Q: What is the target, and where does the binder sit?

A: The target is bacterial small ribosomal subunit protein bS20. The binder, an antibody Fv, is modelled against a mostly helical site rich in arginine and lysine. All structures and outcomes here are computed, not measured.

Q: Here is the target sequence: MPNTKSAERRMRNSARKQKNNRSTTTRLHTLEKNYLQLVTAGKKDEATKAYQAVTSALDKAAKTGTVHRSTASRKKSRLALRLNKVK

And the starting Fv: VH: QVQLVQSGAEVKKPGSSVKVSCKASGYTFTFIESSWVRQAPGQGLEYLGIIMYNIGEANYNEKFKGRVTITADKSTSTAYMELSSLRSEDTAVYYCARGDDDDDDDSFTMTVWGQGTMVTVSS VL: DVVMTQSPLSLPVTLGQPASISCRSSQSLDEFVDENDLYWFQQRPGQSPRRLIYEVSKRSSGVPDRFSGSGSGTDFTLKISRVEAEDVGVYYCMQDPGDTITFGQGTKLEIK

Modelled complex:
Amino acid sequence: MPNTKSAERRMRNSARKQKNNRSTTTRLHTLEKNYLQLVTAGKKDEATKAYQAVTSALDKAAKTGTVHRSTASRKKSRLALRLNKVK
Amino acid sequence: QVQLVQSGAEVKKPGSSVKVSCKASGYTFTFIESSWVRQAPGQGLEYLGIIMYNIGEANYNEKFKGRVTITADKSTSTAYMELSSLRSEDTAVYYCARGDDDDDDDSFTMTVWGQGTMVTVSS
Amino acid sequence: DVVMTQSPLSLPVTLGQPASISCRSSQSLDEFVDENDLYWFQQRPGQSPRRLIYEVSKRSSGVPDRFSGSGSGTDFTLKISRVEAEDVGVYYCMQDPGDTITFGQGTKLEIK
Repeated sequence: MPNTKSAERRMRNSARKQKNNRSTTTRLHTLEKNYLQLVTAGKKDEATKAYQAVTSALDKAAKTGTVHRSTASRKKSRLALRLNKVK
Repeated sequence: QVQLVQSGAEVKKPGSSVKVSCKASGYTFTFIESSWVRQAPGQGLEYLGIIMYNIGEANYNEKFKGRVTITADKSTSTAYMELSSLRSEDTAVYYCARGDDDDDDDSFTMTVWGQGTMVTVSS
Repeated sequence: DVVMTQSPLSLPVTLGQPASISCRSSQSLDEFVDENDLYWFQQRPGQSPRRLIYEVSKRSSGVPDRFSGSGSGTDFTLKISRVEAEDVGVYYCMQDPGDTITFGQGTKLEIK
């Protein structure tokens, strides 16, 4: 186990990362909800633009480590499938 | 209606590799994703990985990273799972499971399963 | 990594009676589309698994309405309103919450 000062530094660094991660995941949540609403409404052109926004945000979150790359991949795959069903 | 047919049982020696195939019948079956899950005798289900053909990406269970490779051949509607550096602990039934965009359900995850392929690793 | 814990692991049930299986995740499943990530599978003896429930509570095509799913956050439940002989088997919950798909340990349902 690291000494007390080392553990304290890790806790402070983890708190800052956690705050940034929550802001990013809240934005991802908002983007995805907007996308799903457009899909449900059958608005394919608007949903396509929203898809590009949410996948861009997922890719960025994966690069910064906020979202695991595998999670980002699975979510992009599911979003693409829903978009393809809009007529 | 759609069937996934897997290759036959295999007996392998430790240190070798096995490649299991999973073919969709009917040729009209759209290949969106293929997941691989195994089940050791008397044990539960364990995920190995997935190929998401619709976006061209694959994800792997970190436990098997470096040993498992999942691929697909769209022209034959066949997915493959290769597990290398086999150990006795890899003795299991290996299942493929697939999502299809023809499904009426809102989710395509693991909607169709193959019959399983027994892989036995012994000296 | 997310751990899925099922209870009970063994479930003897009298034919015609209800059954209930619990699944608890080590992390909440209610991120953006996370409520869509929880699944239940049935594996009858000697058979491949079969998807019963997706998105927490939606029945897959061909699944009888005696099967229902519910839950949120970290706690999820599969219920069978009237157990039939063909319901014998092992039931698994599953989720895709993060970096990998994770199954519960399974619950073996038997007729006593």

How do they meet?

A: With each chain numbered sequentially, not by an antibody scheme, VH covers the target from S70 to K85, while VL also reaches target L28, E32 and L58. This design is the first reference, meaning the best so far.

Q: Do VH I to K at position 50 and N to W at position 59 bring a gain of affinity?

A: No, predicted affinity falls sharply. In the reference, VH I50 rests against target R74, and VH N59 hydrogen-bonds to target S70. The mutant cannot be placed reliably, so repulsion between lysine and arginine is only a possible cause.

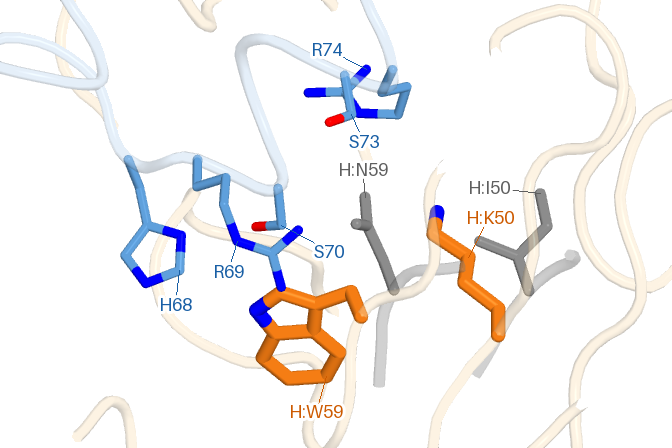
VH I to K at position 50 and N to W at position 59 near target S70 and R74, with old side chains gray, new ones orange and target residues blue. These views use one predicted model apiece and draw its polar contacts as dashes; a bond that most other predictions lack is treated as absent in the text.

Q: With VH I to K at position 55 and E to Q at position 57, is the mutant a better binder than the reference?

A: No, it is predicted to be poorer. VH I55 touches target S73 and S77, while VH E57 forms a salt bridge with target K76. The mutant's pose is uncertain, but a more positive loop plausibly suits this basic helix less.

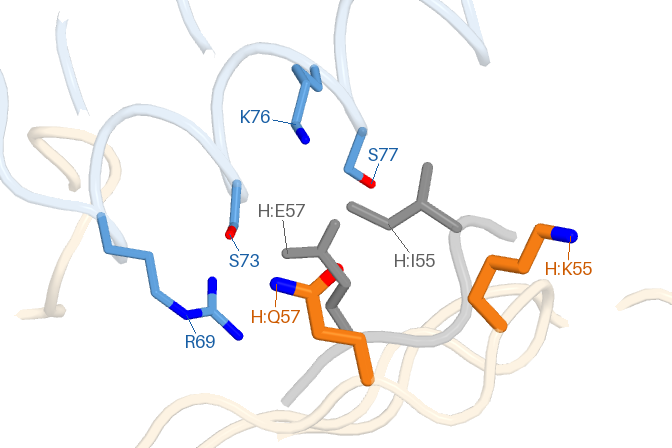
VH I to K at position 55 and E to Q at position 57, overlaid on the reference pose near target S73, K76 and S77.

Q: What is the binding outcome of VL V to F at position 33 and G to Y at position 98?

A: A large predicted improvement, and this mutant becomes the reference. Valine touches only target E32, whereas phenylalanine also reaches L58, T71 and K75, apparently filling space between helices. VL Y98 keeps backbone hydrogen bonding with target T71 and adds R74. Neither substitution can take sole credit.

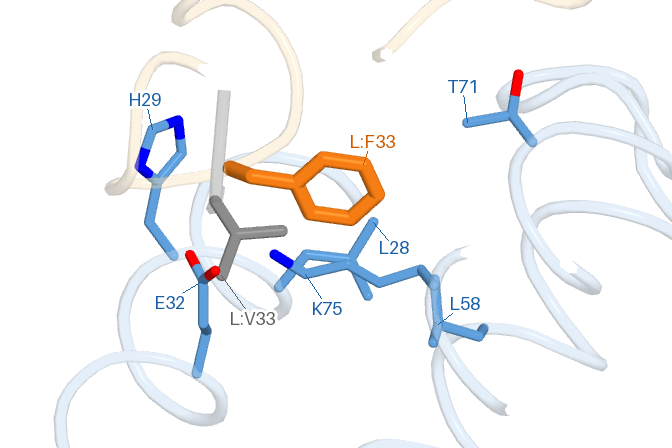
VL V to F at position 33 near target E32, L58, T71 and K75, with the old binder overlaid on the new pose.

Q: Does affinity rise with VH N to E at position 59 and VL I to E at position 101?

A: No, modelled affinity drops. VH E59 adds a hydrogen bond to target S70, and VL E101 adds salt bridges to target R74 and R78, though VL E35 loses its bridge to target R82. Burying new charges may cost more than pairing them returns.

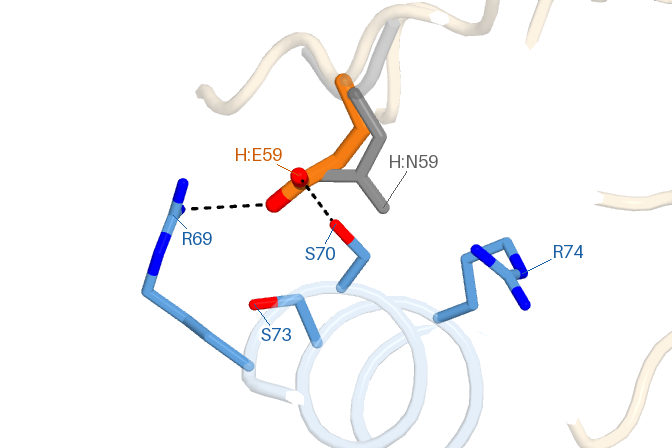
VH N to E at position 59 near target S70 and R74.

Q: Does the mutant with VH M to I at position 52 and N to L at position 59 outbind the reference?

A: No, it is predicted to bind far worse. Methionine spans target S73, R74 and S77, but isoleucine reaches only R74, and VH N54 loses contacts with target S77 and L81. VH L59 still touches target S70. Branching near the backbone may fit position 52 poorly.

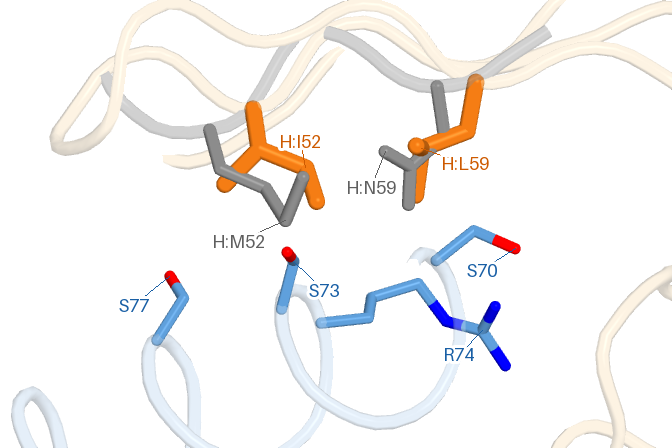
VH M to I at position 52 and N to L at position 59 near target S70, R74 and S77.

Q: What comes of VH I to V at position 32 and N to S at position 54?

A: A reduction in predicted binding. Valine keeps the contact with target L81. Serine still hydrogen-bonds to target S77, but lacks asparagine's backbone bond and its packing against S77 and L81, probably because it is shorter.

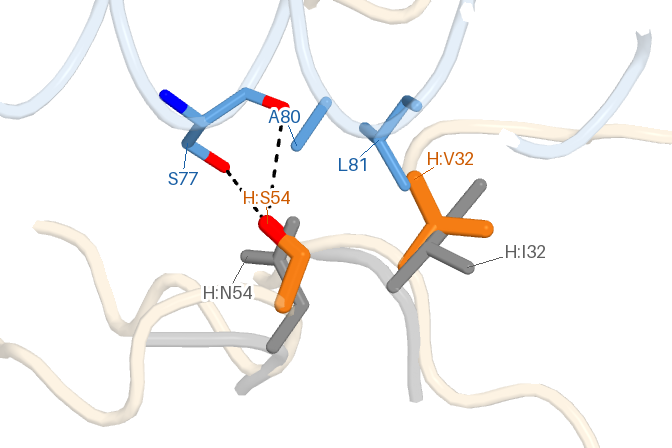
VH I to V at position 32 and N to S at position 54 near target S77 and L81.

Q: Is there an affinity gain from VH I to D at position 50 and VL I to G at position 101?

A: No, computed affinity falls steeply. Both isoleucines lie against target R74. Aspartate forms a salt bridge instead, and glycine hardly reaches it, suggesting that this arginine needs nonpolar cover.

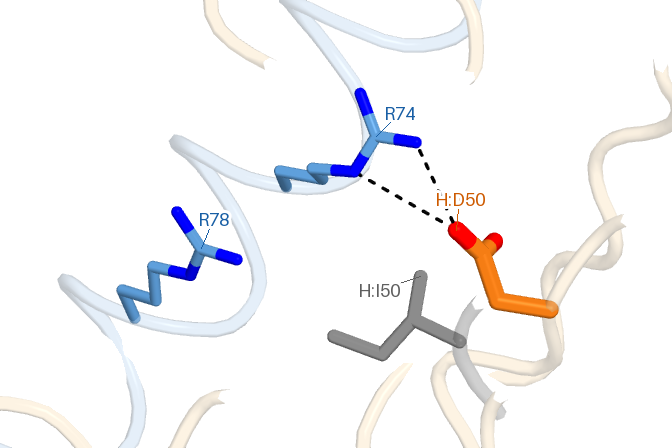
VH I to D at position 50 near target R74 and R78.

Q: Is the version with VH F to Y at position 108 and VL I to D at position 101 a better binder?

A: No, it is predicted to be much poorer. Phenylalanine contacts target L81, R82 and K85, while tyrosine keeps only L81. VL D101 finds no stable partner, the pose moves, and target R74 loses packing from both chains.

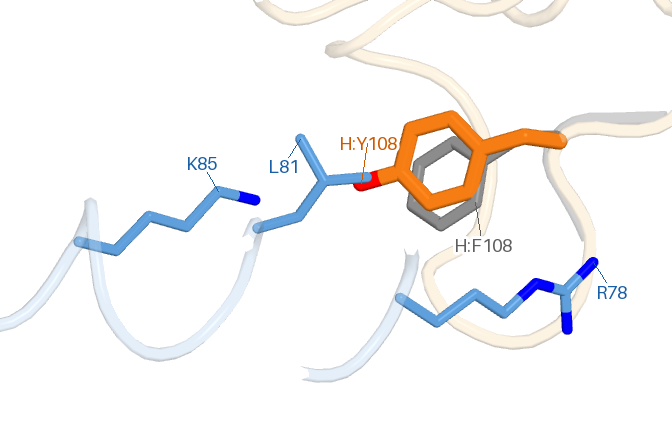
VH F to Y at position 108 near target L81 and K85, with the old binder overlaid on the new pose.

Q: How does binding respond to VH I to Y at position 50 and VL D to L at position 30?

A: With a large predicted reduction. In the reference, VH I50 touches target R74, and VL D30 has a backbone hydrogen bond with target H29. No dependable pose emerges, so contacts cannot explain the loss.

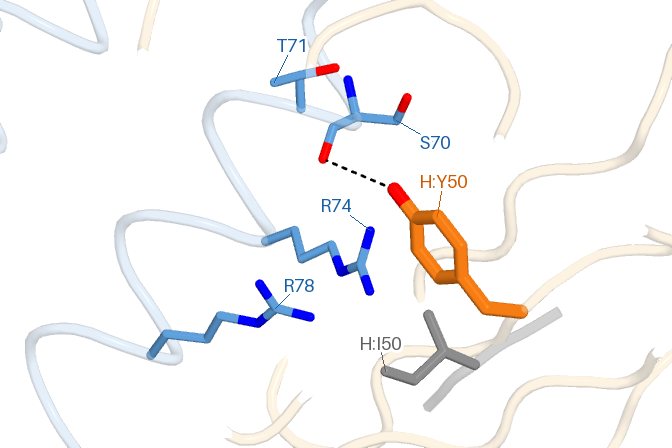
VH I to Y at position 50 near target R74 and R78.

Q: Do VL D to T at position 30 and D to Y at position 96 raise affinity?

A: No, expected affinity is far lower. Threonine loses the backbone bond with target H29. Tyrosine leans on target R74 but cannot replace aspartate's salt bridges to R74 and R78.

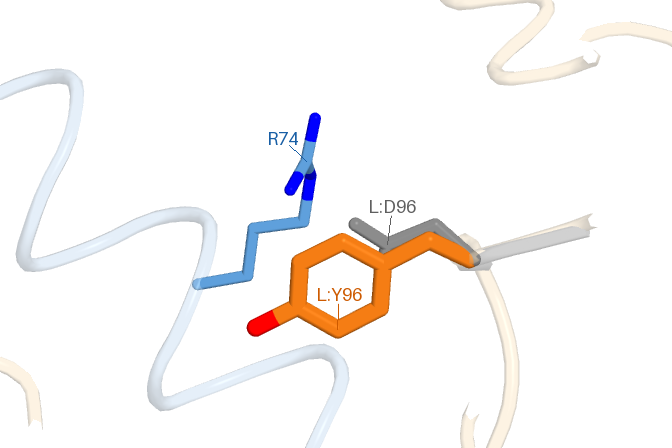
VL D to Y at position 96 near target R74, with the old binder overlaid on the new pose.

Q: Do VH N to V at position 54 and VL E to D at position 35 make a better binder?

A: No, a poorer one in the prediction. Valine keeps contact with target L81 but forfeits the hydrogen bonds to S77. The shorter aspartate still pairs with target K75, yet no longer reaches L36 or R82.

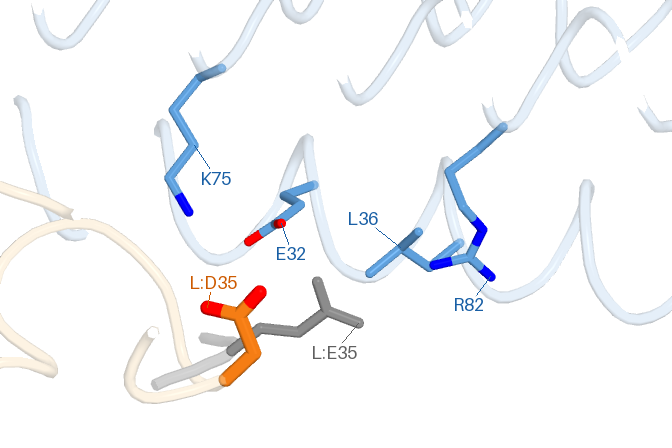
VL E to D at position 35 near target L36, K75 and R82.

Q: What is the outcome of VL D to F at position 34 and Y to G at position 98?

A: Predicted binding weakens greatly. Phenylalanine loses aspartate's backbone bonds with target H29 and E32 and makes no lasting contact. Glycine gives up those with target T71 and R74, only grazing the helix.

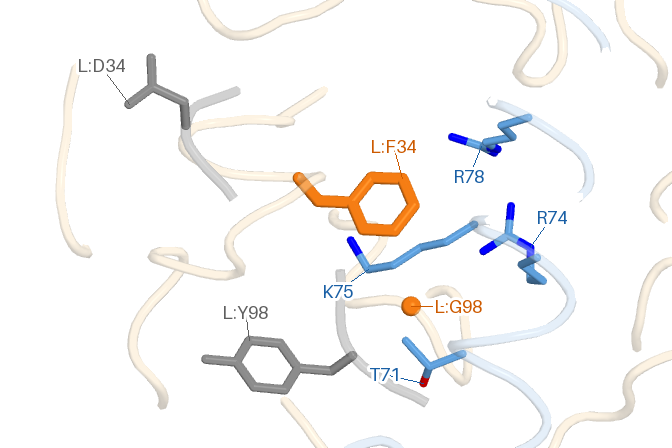
VL D to F at position 34 and Y to G at position 98 with target T71, R74 and K75, the old binder overlaid on the new pose.

Q: Is VH I to D at position 50 with VL D to E at position 96 a gain-of-affinity pair?

A: No, predicted affinity drops markedly. VH D50 again trades packing on target R74 for a salt bridge. VL E96 still pairs with target R74 but loses R78, so charge alone seems insufficient.

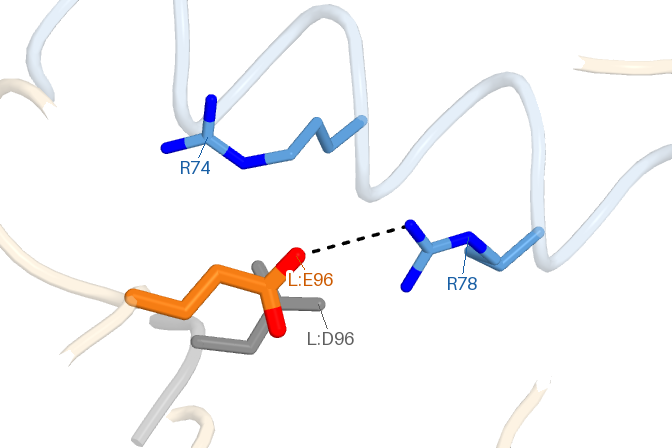
VL D to E at position 96 near target R74 and R78.

Q: Does the mutant with VL D to E at position 99 and I to Y at position 101 beat the reference?

A: No, its modelled binding is far weaker. Local contacts don't explain this: both positions keep their partners, and tyrosine adds a hydrogen bond to target R78. Elsewhere, some backbone bonds with target H29 and K85 disappear.

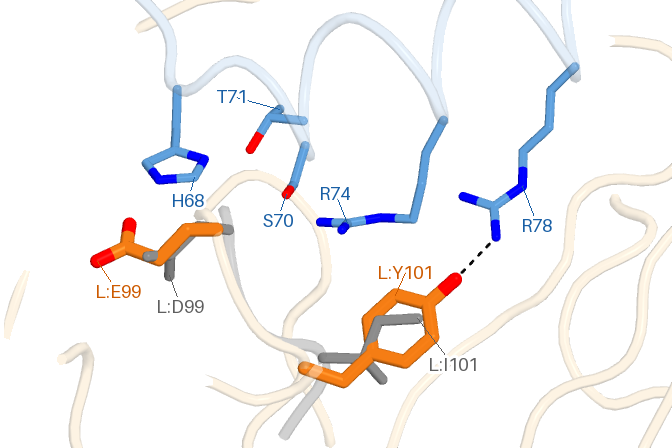
VL D to E at position 99 and I to Y at position 101 near target H68, R74 and R78.

Q: What happens to binding with VH M to L at position 52 and VL D to L at position 34?

A: A predicted improvement, and both are carried forward. VH L52 preserves methionine's contacts with target S73, R74 and S77. VL L34 keeps a backbone bond with target E32 and now packs against H29, E32 and K33. That packing, and removing an acid near target E32, may help, though neither substitution is tested alone.

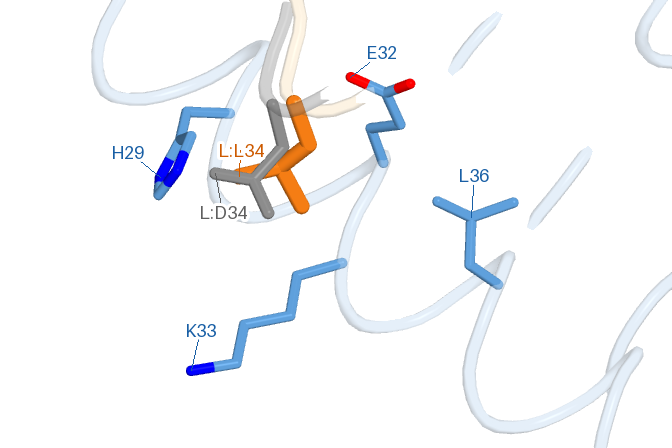
VL D to L at position 34 near target H29, E32 and K33.

Q: Which design is best overall?

A: That mutant, predicted to bind far better than the start, with a confidently modelled interface. It carries VH L52 and VL F33, L34 and Y98.

Its sequence is: VH: QVQLVQSGAEVKKPGSSVKVSCKASGYTFTFIESSWVRQAPGQGLEYLGIILYNIGEANYNEKFKGRVTITADKSTSTAYMELSSLRSEDTAVYYCARGDDDDDDDSFTMTVWGQGTMVTVSS VL: DVVMTQSPLSLPVTLGQPASISCRSSQSLDEFFLENDLYWFQQRPGQSPRRLIYEVSKRSSGVPDRFSGSGSGTDFTLKISRVEAEDVGVYYCMQDPYDTITFGQGTKLEIK

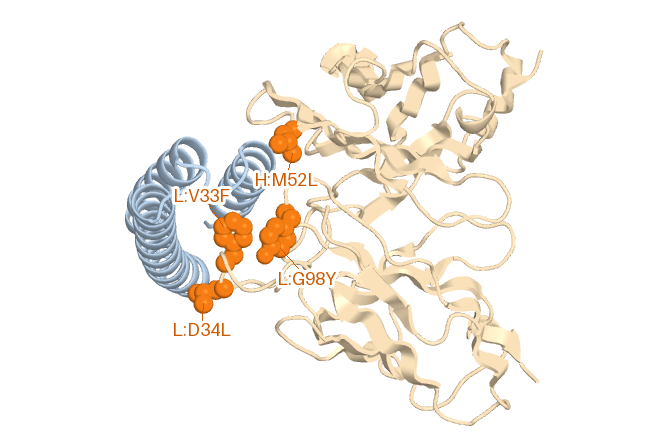
The final complex, with the target pale blue, the binder pale orange and side chains differing from the start as orange spheres.

Q: What does this target want from a binder?

A: The predictions favor nonpolar side chains around target R74, from VH I50, VH L52 and VL I101, with VL D96 bridging target R74 and R78. They favor asparagine at VH 54 to hydrogen-bond with target S77, and phenylalanine at VH 108 against target L81, R82 and K85. In VL, they favor an aromatic ring at 33, leucine at 34, glutamate's reach at 35 and tyrosine at 98.

They disfavor charged or aromatic replacements for the isoleucines beside target R74, and shorter side chains at VH 54 or VL 35. Extra salt bridges do not guarantee a gain. Because the substitutions come in pairs, each single-position preference remains an inference.